# Reading a nanobody interface on a Bacillaceae adenylyltransferase/cytidyltransferase

A helical lysine stood out at this site on the target, an adenylyltransferase/cytidyltransferase family protein from Bacillaceae. The starting nanobody met it with both aromatic packing and a salt bridge, using its greasy stem and charged tip.

Target sequence: MNKIKTISQLKYIAEKEREKKHKIVLCHGCFDLLHIGHLRHLKAAKKFGDILIVTITKDEFVNKGKGRPAFTEKYRTEMLASLEIVDYVGINEWPSAVNSLYDIRPDYFVKGSDYRNRGEYTNPNIYKEEEVCANIGTIIKYTDELTSSSTKLINEYFTLQEI

Starting nanobody: QLQLVESGGGLVQPGGSLRLSCEASGFTSGIASVGWYRQAPGKQRELVAFITSRGLPLYADSVKGRFTISRDNAKNTVYLQMNSLRPEDTAIYYCAAFAKRDGLYREYWGKGTPVTVSS

In silico complex, binder last:
């Protein structure tokens, strides 16, 4: 079965899965340069429900500097769709997950360990997503599976290596 | 048709106060949440204050205790009271409303109002 879907198709799939009394889990993120932390996060997220949907950040909304994303949204979706634990993958068409949350209406929205973000800055998209979840009855859960990131790995291992 | 109009900017001395207004028009279902942002020349636009649809305020650390965000839902207007202004507060201030139109949540921006804090 093709796991790569549009947001409209994911809405329909979610409606059908809810009719079967299945619990739907949504994860959202960049998922560039997949690593073991992503896999452990997704495995932990899947435990909250029956169907794991993953949406990825569209290329134009990735704010990780020049040369990022390393893989296009097409390739990032293909990599995620190859994971056995991932049931469906879509491209989030907006700067935040708000519209995908409203369309999919998952039982759980599962976020990575960096919820408290070490910085003093507040990202308004986080609050917009939290407010949407409260409005639609989606429960937010967090995982603490890994603190490493693709950006950290690039900075530590790929940009400073000597020949 | 959908418009956000900022007003209340201007020139003020350090330590002075300004009250910015963001009036929304053309939004038939109301505004879900509103943020005030600012951009100084040569710098990235940054969040200053944000107010949720339920009226809960959030502030950047640089303005906590000096700025107050509030909303009047009857007038579809959001205010930013700026007290104890400093030269580093000089910027163009933009309001942005996050609202649903035609089934989608989108961010709508005003054109901005300039604020200059100088002696």
């Amino acid at each position: 079965m093709n796991k790569i879907k549009t947001i409209s198709q994911l809405k329909y799939i979610a409606e059908k899965e809810r009719e079967k009394k299945h619990k739907i889990v949504l994860c959202h993120g960049c998922f560039d340069l997949l690593h073991i932390g992503h896999l452990r996060h997704l495995k932990a997220a899947k435990k909250f429900g029956d169907i794991l949907i993953v949406t990825i950040t569209k290329d134009e909304f990735v704010n990780k500097g020049k040369g990022r994303p390393a893989f296009t949204e097409k390739y990032r979706t293909e990599m995620l769709a190859s994971l056995e634990i991932v049931d469906y993958v879509g491209i989030n068409e907006w700067p935040s997950a708000v519209n995908s949350l409203y369309d999919i209406r998952p039982d759980y929205f599962v976020k990575g360990s960096d919820y408290r973000n070490r910085g003093e800055y507040t990202n308004p998209n986080i609050y917009k997503e939290e407010e949407v979840c409260a409005n639609i009855g989606t429960i937010i859960k967090y995982t603490d599976e890994l603190t490493s990131s693709s950006t950290k790995l690039i900075n530590e291992y790929f940009t400073l290596q000597e020949i | 048709q959908l418009q956000l109009v900022e007003s209340g900017g201007g020139l003020v001395q350090p330590g002075g106060s300004l009250r910015l207004s963001c009036e929304a028009s053309g939004f038939t279902s109301g505004i879900a949440s509103v943020g005030w942002y600012r951009q100084a020349p040569g710098k990235q636009r940054e969040l200053v204050a944000f107010i949720t649809s339920r009226g809960l305020p959030l502030y950047a650390d640089s303005v906590k205790g000096r700025f107050t965000i509030s909303r009047d839902n009857a007038k579809n207007t959001v205010y930013l009271q700026m007290n104890s202004l400093r030269p580093e507060d000089t910027a163009i201030y933009y309001c942005a409303a996050f609202a649903k139109r035609d089934g989608l949540y989108r961010e709508y921006w005003g054109k901005g109002t300039p604020v200059t804090v100088s002696s």

All structures and changes in binding here were computed, not measured. Numbering runs sequentially along each chain, without an antibody scheme. Every mutation was in the nanobody, and each mutant was compared with the template, meaning the best design up to that point.

## The CDR2 face against target Pro124 and Glu131

Phe50Leu was predicted to bind worse than the starting template. The Phe50 ring in CDR2 had rested against target Pro124 and Lys128. The mutant could not be placed reliably, but leucine probably covered the proline ring and lysine stem less well than a flat aromatic.

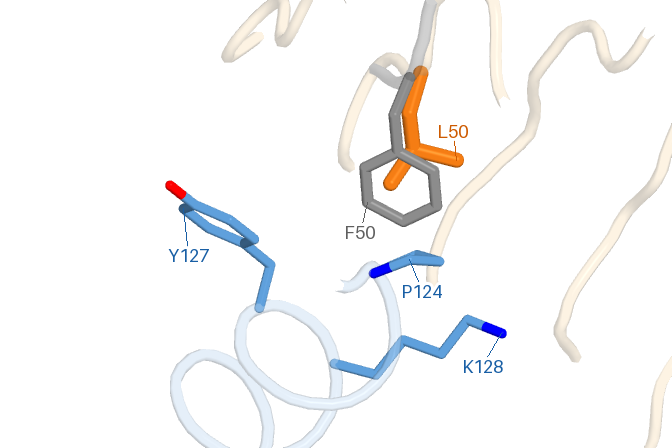
Phe50Leu is overlaid on the template's pose, with the old side chain gray, the new one orange, and target Pro124, Tyr127 and Lys128 blue. In every panel, a dashed line is a polar contact in that particular model; the text counts only contacts that most of the models share.

Phe50Ile + Tyr105Leu scored far below the template. Besides removing the CDR2 ring, it replaced a CDR3 tyrosine that had packed against target Val98 and Tyr102 and shared a backbone hydrogen bond with target Asn99. Either loss of aromatic surface could have mattered.

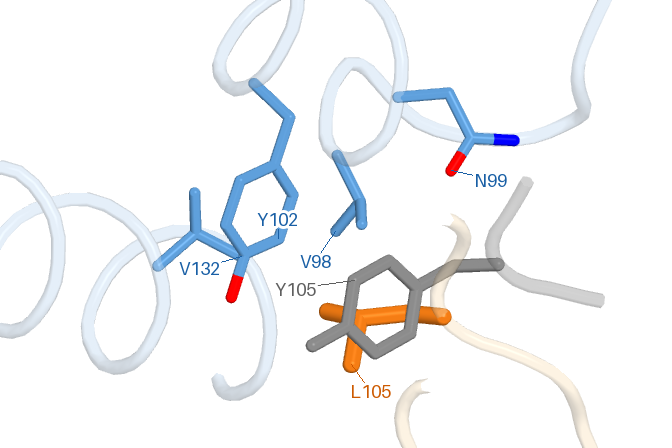
Tyr105Leu is shown with target Val98, Asn99, Tyr102 and Val132.

Phe50Ile + Ser53Thr + Arg54Ser also came out far behind in the prediction. Binder Ser53 had hydrogen-bonded to target Glu131 through both backbone and side chain, while its neighbor Arg54 only grazed that helix. Threonine's extra methyl may have crowded those bonds, though its effect was not isolated.

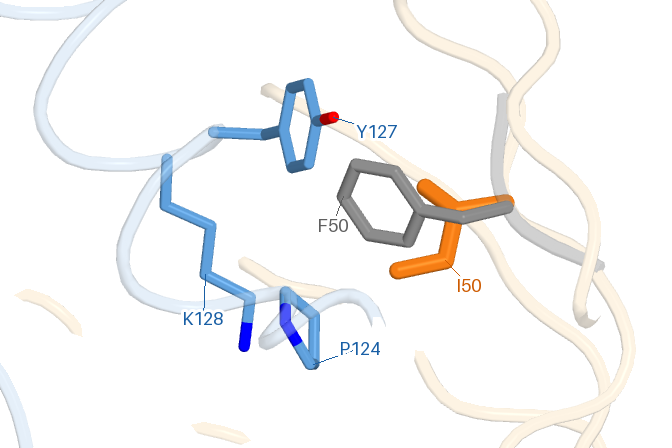
Phe50Ile is overlaid beside target Pro124, Tyr127 and Lys128.

## CDR3 and the surface around target Asn99

Ser53Ile + Phe98Pro + Leu104Asn was computed to be unfavorable. Binder Phe98 had lain against target Val98 and Lys128, and binder Leu104 against target Trp94 and Asn99. The mutant gave up a hydroxyl, an aromatic ring and a hydrophobic side chain together, so no single cause emerged.

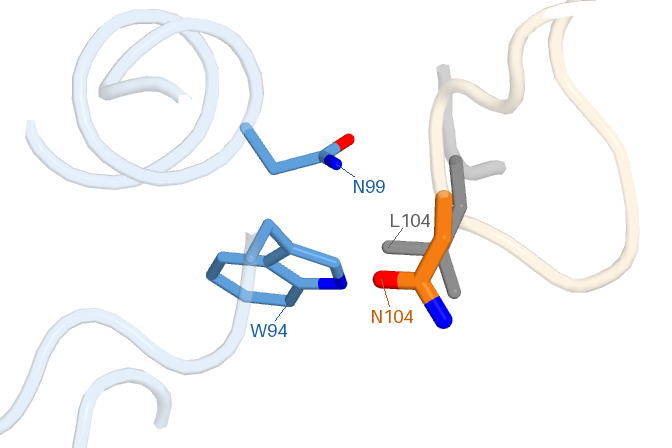
Leu104Asn appears next to target Trp94 and Asn99.

Lys100Leu + Leu104Ile was predicted to be strongly deleterious. Lys100 in CDR3 had made no lasting contact with the target. Isoleucine branches closer to the backbone than leucine and might have fitted target Trp94 poorly, but there was no dependable pose to check.

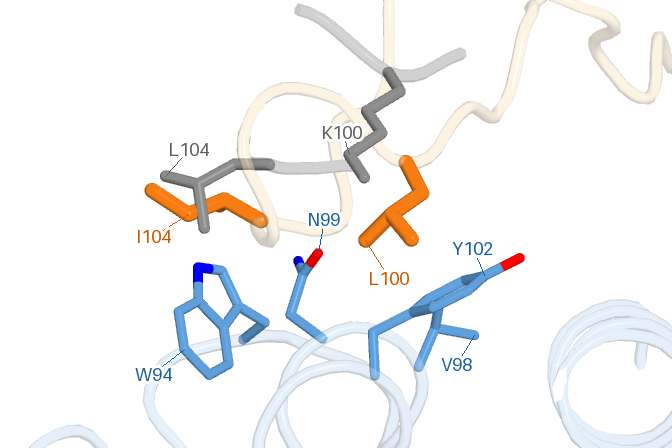
Leu104Ile and Lys100Leu are superimposed near target Trp94, Val98, Asn99 and Tyr102.

Lys100Leu alone also scored far below the template, so the previous loss did not require Leu104Ile. The contacts did not explain this result.

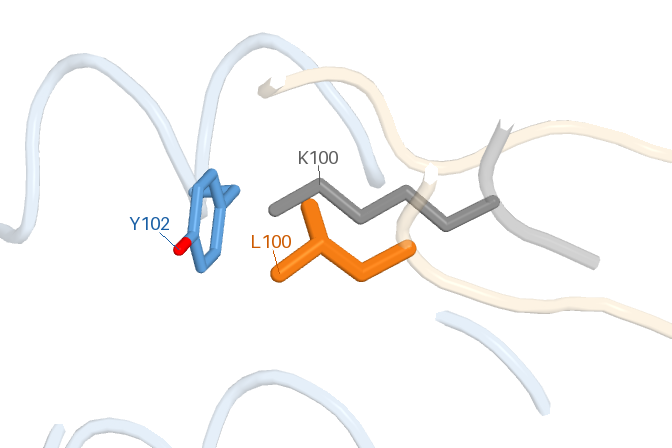
Lys100Leu is shown beside target Tyr102.

Phe50Tyr + Phe98Tyr + Tyr105Ser was predicted to bind much worse. It added hydroxyls to the rings flanking target Lys128 and removed the ring lying on target Val98 and Tyr102. Burying unpaired hydroxyls and losing packing were both plausible costs.

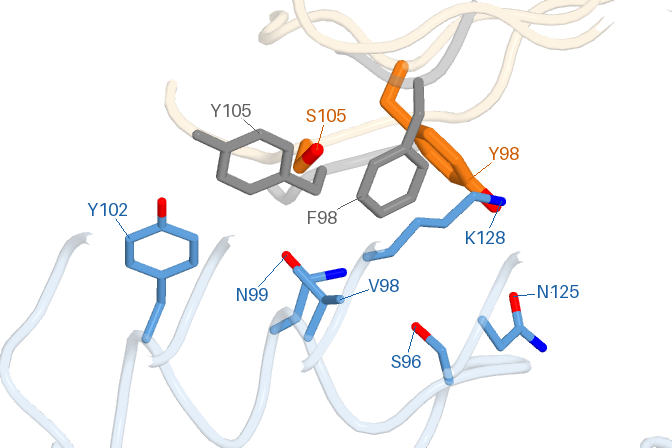
Tyr105Ser and Phe98Tyr are overlaid among target Ser96, Val98, Asn99, Tyr102, Asn125 and Lys128.

## The charged helix carrying target Lys128

Arg54Asn was computed to be highly unfavorable. This CDR2 arginine had only brushed target Glu131, Ala134 and Asn135, and such light contact did not account for so large a drop.

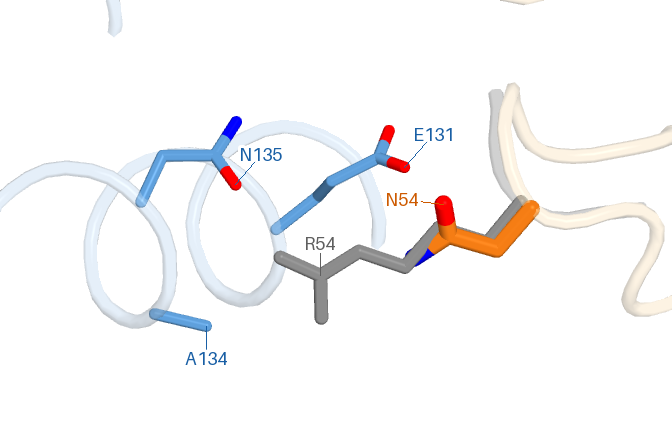
Arg54Asn is superimposed beside target Glu131, Ala134 and Asn135.

Phe50Leu + Arg54Leu came out behind in the prediction, much as Phe50Leu had alone. Lost ring packing on target Pro124 and Lys128 could have been enough. Since arginine was removed here without a large drop, loss of charge alone seemed a poor explanation for Arg54Asn.

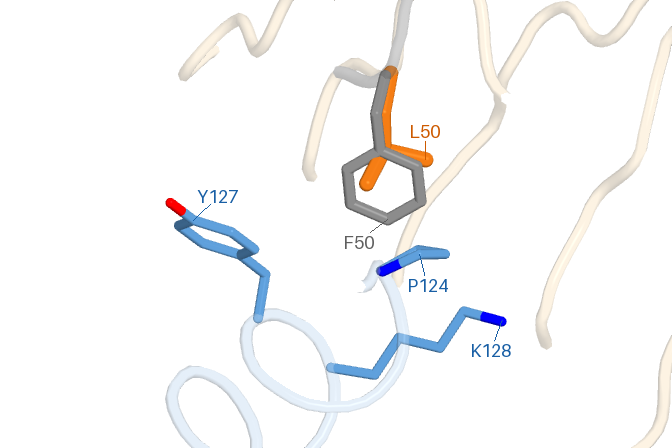
Phe50Leu is laid onto the template's pose near target Pro124, Tyr127 and Lys128.

Ser53Lys + Tyr105Arg + Glu107Asp scored far below the template, which was still the starting design. Long cations replaced the small serine at target Glu131 and the ring at target Val98 and Tyr102, perhaps fitting neither place. The CDR3 acid paired with target Lys128 was shortened too, and the effects could not be separated.

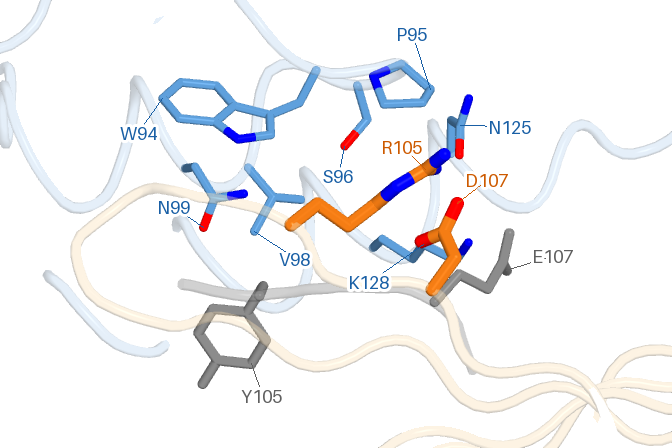
Tyr105Arg and Glu107Asp are overlaid with target residues including Trp94, Val98, Asn99 and Lys128.

Thr52Arg + Glu107Asp was predicted to bind better and became the template. Thr52 in CDR2 had hardly reached target Glu131, whereas arginine formed a salt bridge with target Glu130. Binder Asp107 kept the bridge to target Lys128, and binder Phe98 gained packing against target Val132. Either mutation could have been responsible.

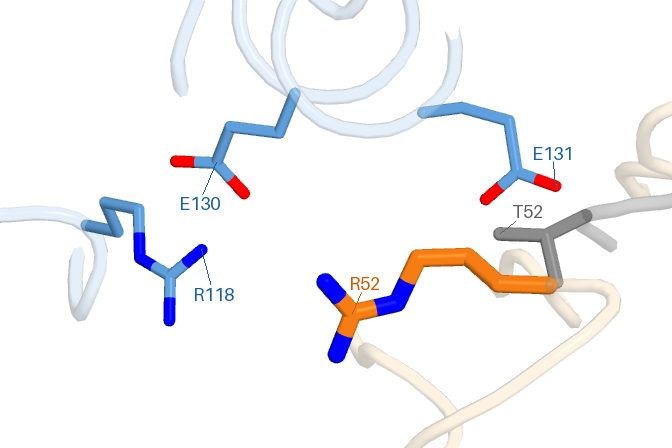
Thr52Arg is shown with target Arg118, Glu130 and Glu131.

The reversion Arg52Thr was predicted to be neutral, and the template kept Arg52. Trading the bridge to target Glu130 for a glancing contact with Glu131 made little difference, which pointed to Glu107Asp as the source of the preceding gain. The shorter acid may have held target Lys128 in a better geometry.

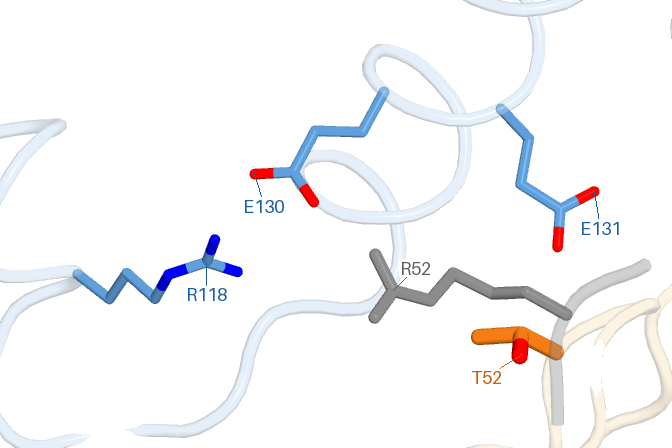
Arg52Thr appears beside target Arg118, Glu130 and Glu131.

## CDR3 around target Tyr102

Tyr105Ser was computed to be strongly unfavorable. In this template, binder Tyr105 packed against target Val98, Tyr102 and Val132, with a hydrogen bond to target Asn135 and a backbone one to Asn99. Serine retained a hydroxyl but presumably had neither the reach nor the surface to fill that space.

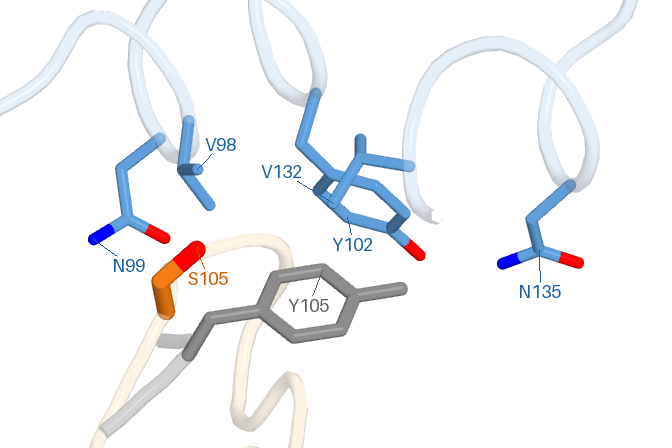
Tyr105Ser is overlaid among target Val98, Asn99, Tyr102, Val132 and Asn135.

Ala32Leu + Leu104Thr + Tyr105Lys fell far behind in the prediction. It enlarged a CDR1 alanine touching target Glu131, put a smaller polar residue by target Trp94, and again removed the tyrosine. That last change was a likely contributor, though the mutant had no trustworthy pose.

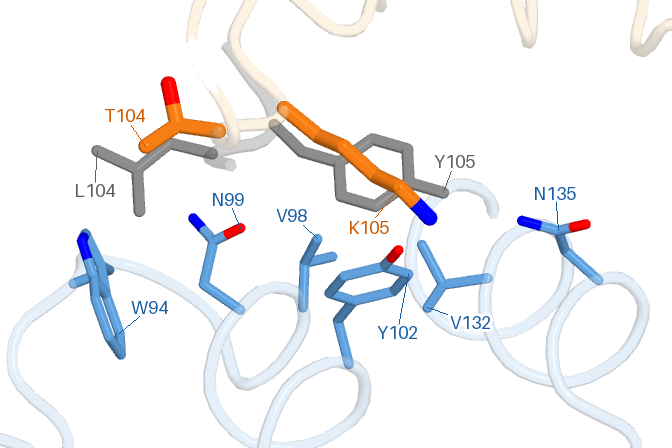
Tyr105Lys and Leu104Thr are superimposed near target Trp94, Val98, Asn99, Tyr102, Val132 and Asn135.

Leu58Ile + Leu104Thr + Tyr105Ser was predicted to bind much worse. Leu58 in CDR2 had leaned on target Tyr127. Because Tyr105Ser alone had produced a large loss, this mutant said little about the other two mutations.

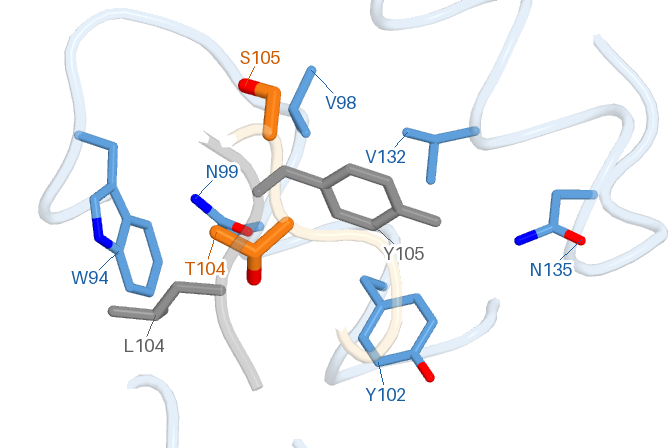
Tyr105Ser and Leu104Thr are overlaid near target Trp94, Val98, Asn99, Tyr102, Val132 and Asn135.

Lys100Phe scored above the template and was carried forward. By then, binder Lys100 both packed against target Tyr102 and hydrogen-bonded to it, and phenylalanine kept only the packing. Ring against ring may have been the better match. Hydrophobicity alone seemed insufficient given Lys100Leu, although that had been tested on an earlier template.

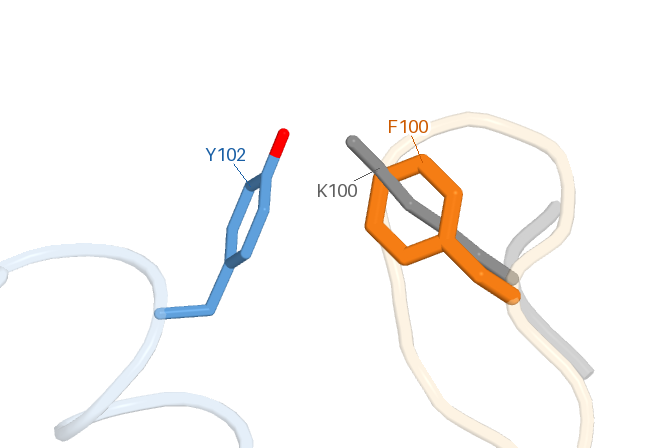
Lys100Phe is shown beside target Tyr102.

## CDR1 and CDR2 at target Glu130 and Glu131

Ala32Leu + Arg52Thr + Leu56Arg was predicted to be beneficial and became the template. Binder Leu32 packed against target Glu131, which alanine had only skimmed in the preceding template, and binder Thr52 settled against it too. The salt bridge to target Glu130 passed from binder position 52 to Arg56, where leucine had made no steady contact. Together these changes apparently outweighed the loss of the hydrogen bond from binder Tyr105 to target Asn135, but none could be credited alone.

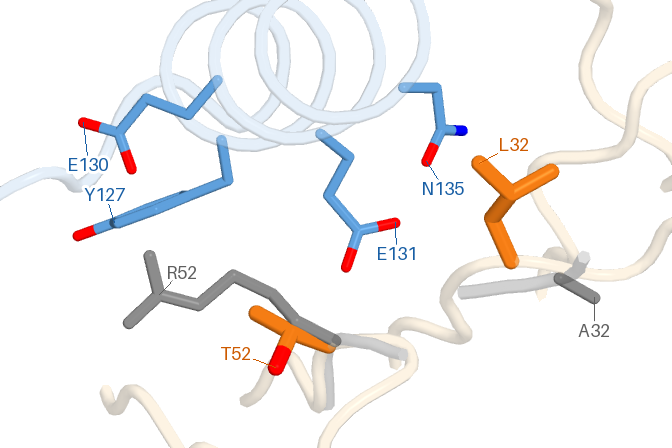
Arg52Thr and Ala32Leu are shown with target Tyr127, Glu130, Glu131 and Asn135.

Ser33Pro + Thr52His + Tyr105Gln came out far behind in the prediction. Binder Ser33 had lightly touched target Glu131, and binder Thr52 had packed on it. Proline could have bent CDR1, histidine could have crowded the glutamate, and glutamine lacked the ring that had covered target Tyr102 and Val132. No reliable pose distinguished these possibilities.

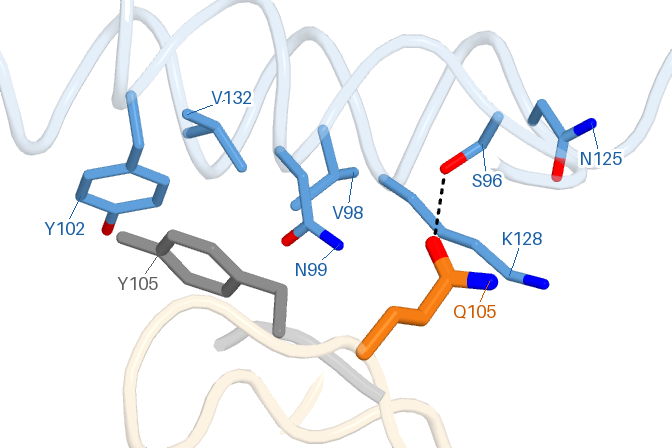
Tyr105Gln is shown with target residues including Val98, Asn99, Tyr102 and Val132.

## The whole interface

The best design carried Ala32Leu + Leu56Arg + Lys100Phe + Glu107Asp. It was predicted to bind far better than the start, with a confidently modelled interface.

Final nanobody: QLQLVESGGGLVQPGGSLRLSCEASGFTSGILSVGWYRQAPGKQRELVAFITSRGRPLYADSVKGRFTISRDNAKNTVYLQMNSLRPEDTAIYYCAAFAFRDGLYRDYWGKGTPVTVSS

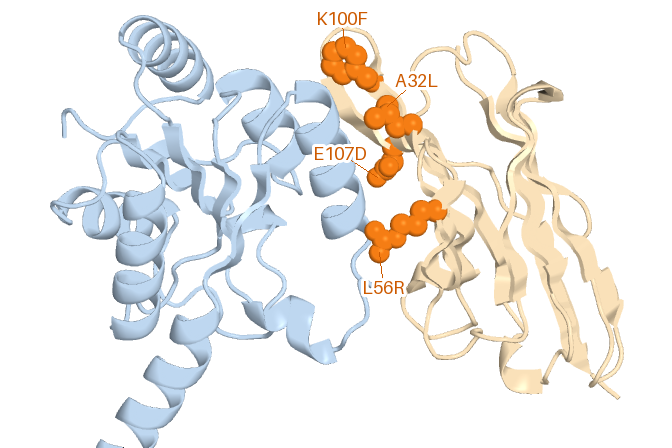
The final complex shows the target in pale blue and the nanobody in pale orange, with side chains that differ from the start as orange spheres.

The predictions favored aromatic packing around target Lys128, with an acid at its tip. Binder Phe50 covered target Pro124, Tyr127 and Lys128, while binder Phe98 spanned target Val98, Lys128 and Val132. Aspartate appeared preferable to glutamate at binder position 107. At target Tyr102, the preference was for rings at binder positions 100 and 105.

Support for the surrounding residues came only from contacts and combined mutations. The favored arrangement placed binder Leu104 on target Trp94 and binder Leu58 on target Tyr127. It surrounded target Glu131 with binder Leu32, Thr52 and a small, hydrogen-bonding Ser53, and paired target Glu130 with binder Arg56. Framework Tyr37 and Leu47 also lay against target Pro124 but were never varied.

The clearest changes to avoid in the predictions were leucine at binder position 50 or 100, asparagine at 54 and serine at 105. Every mutant that replaced Tyr105 scored far below its template.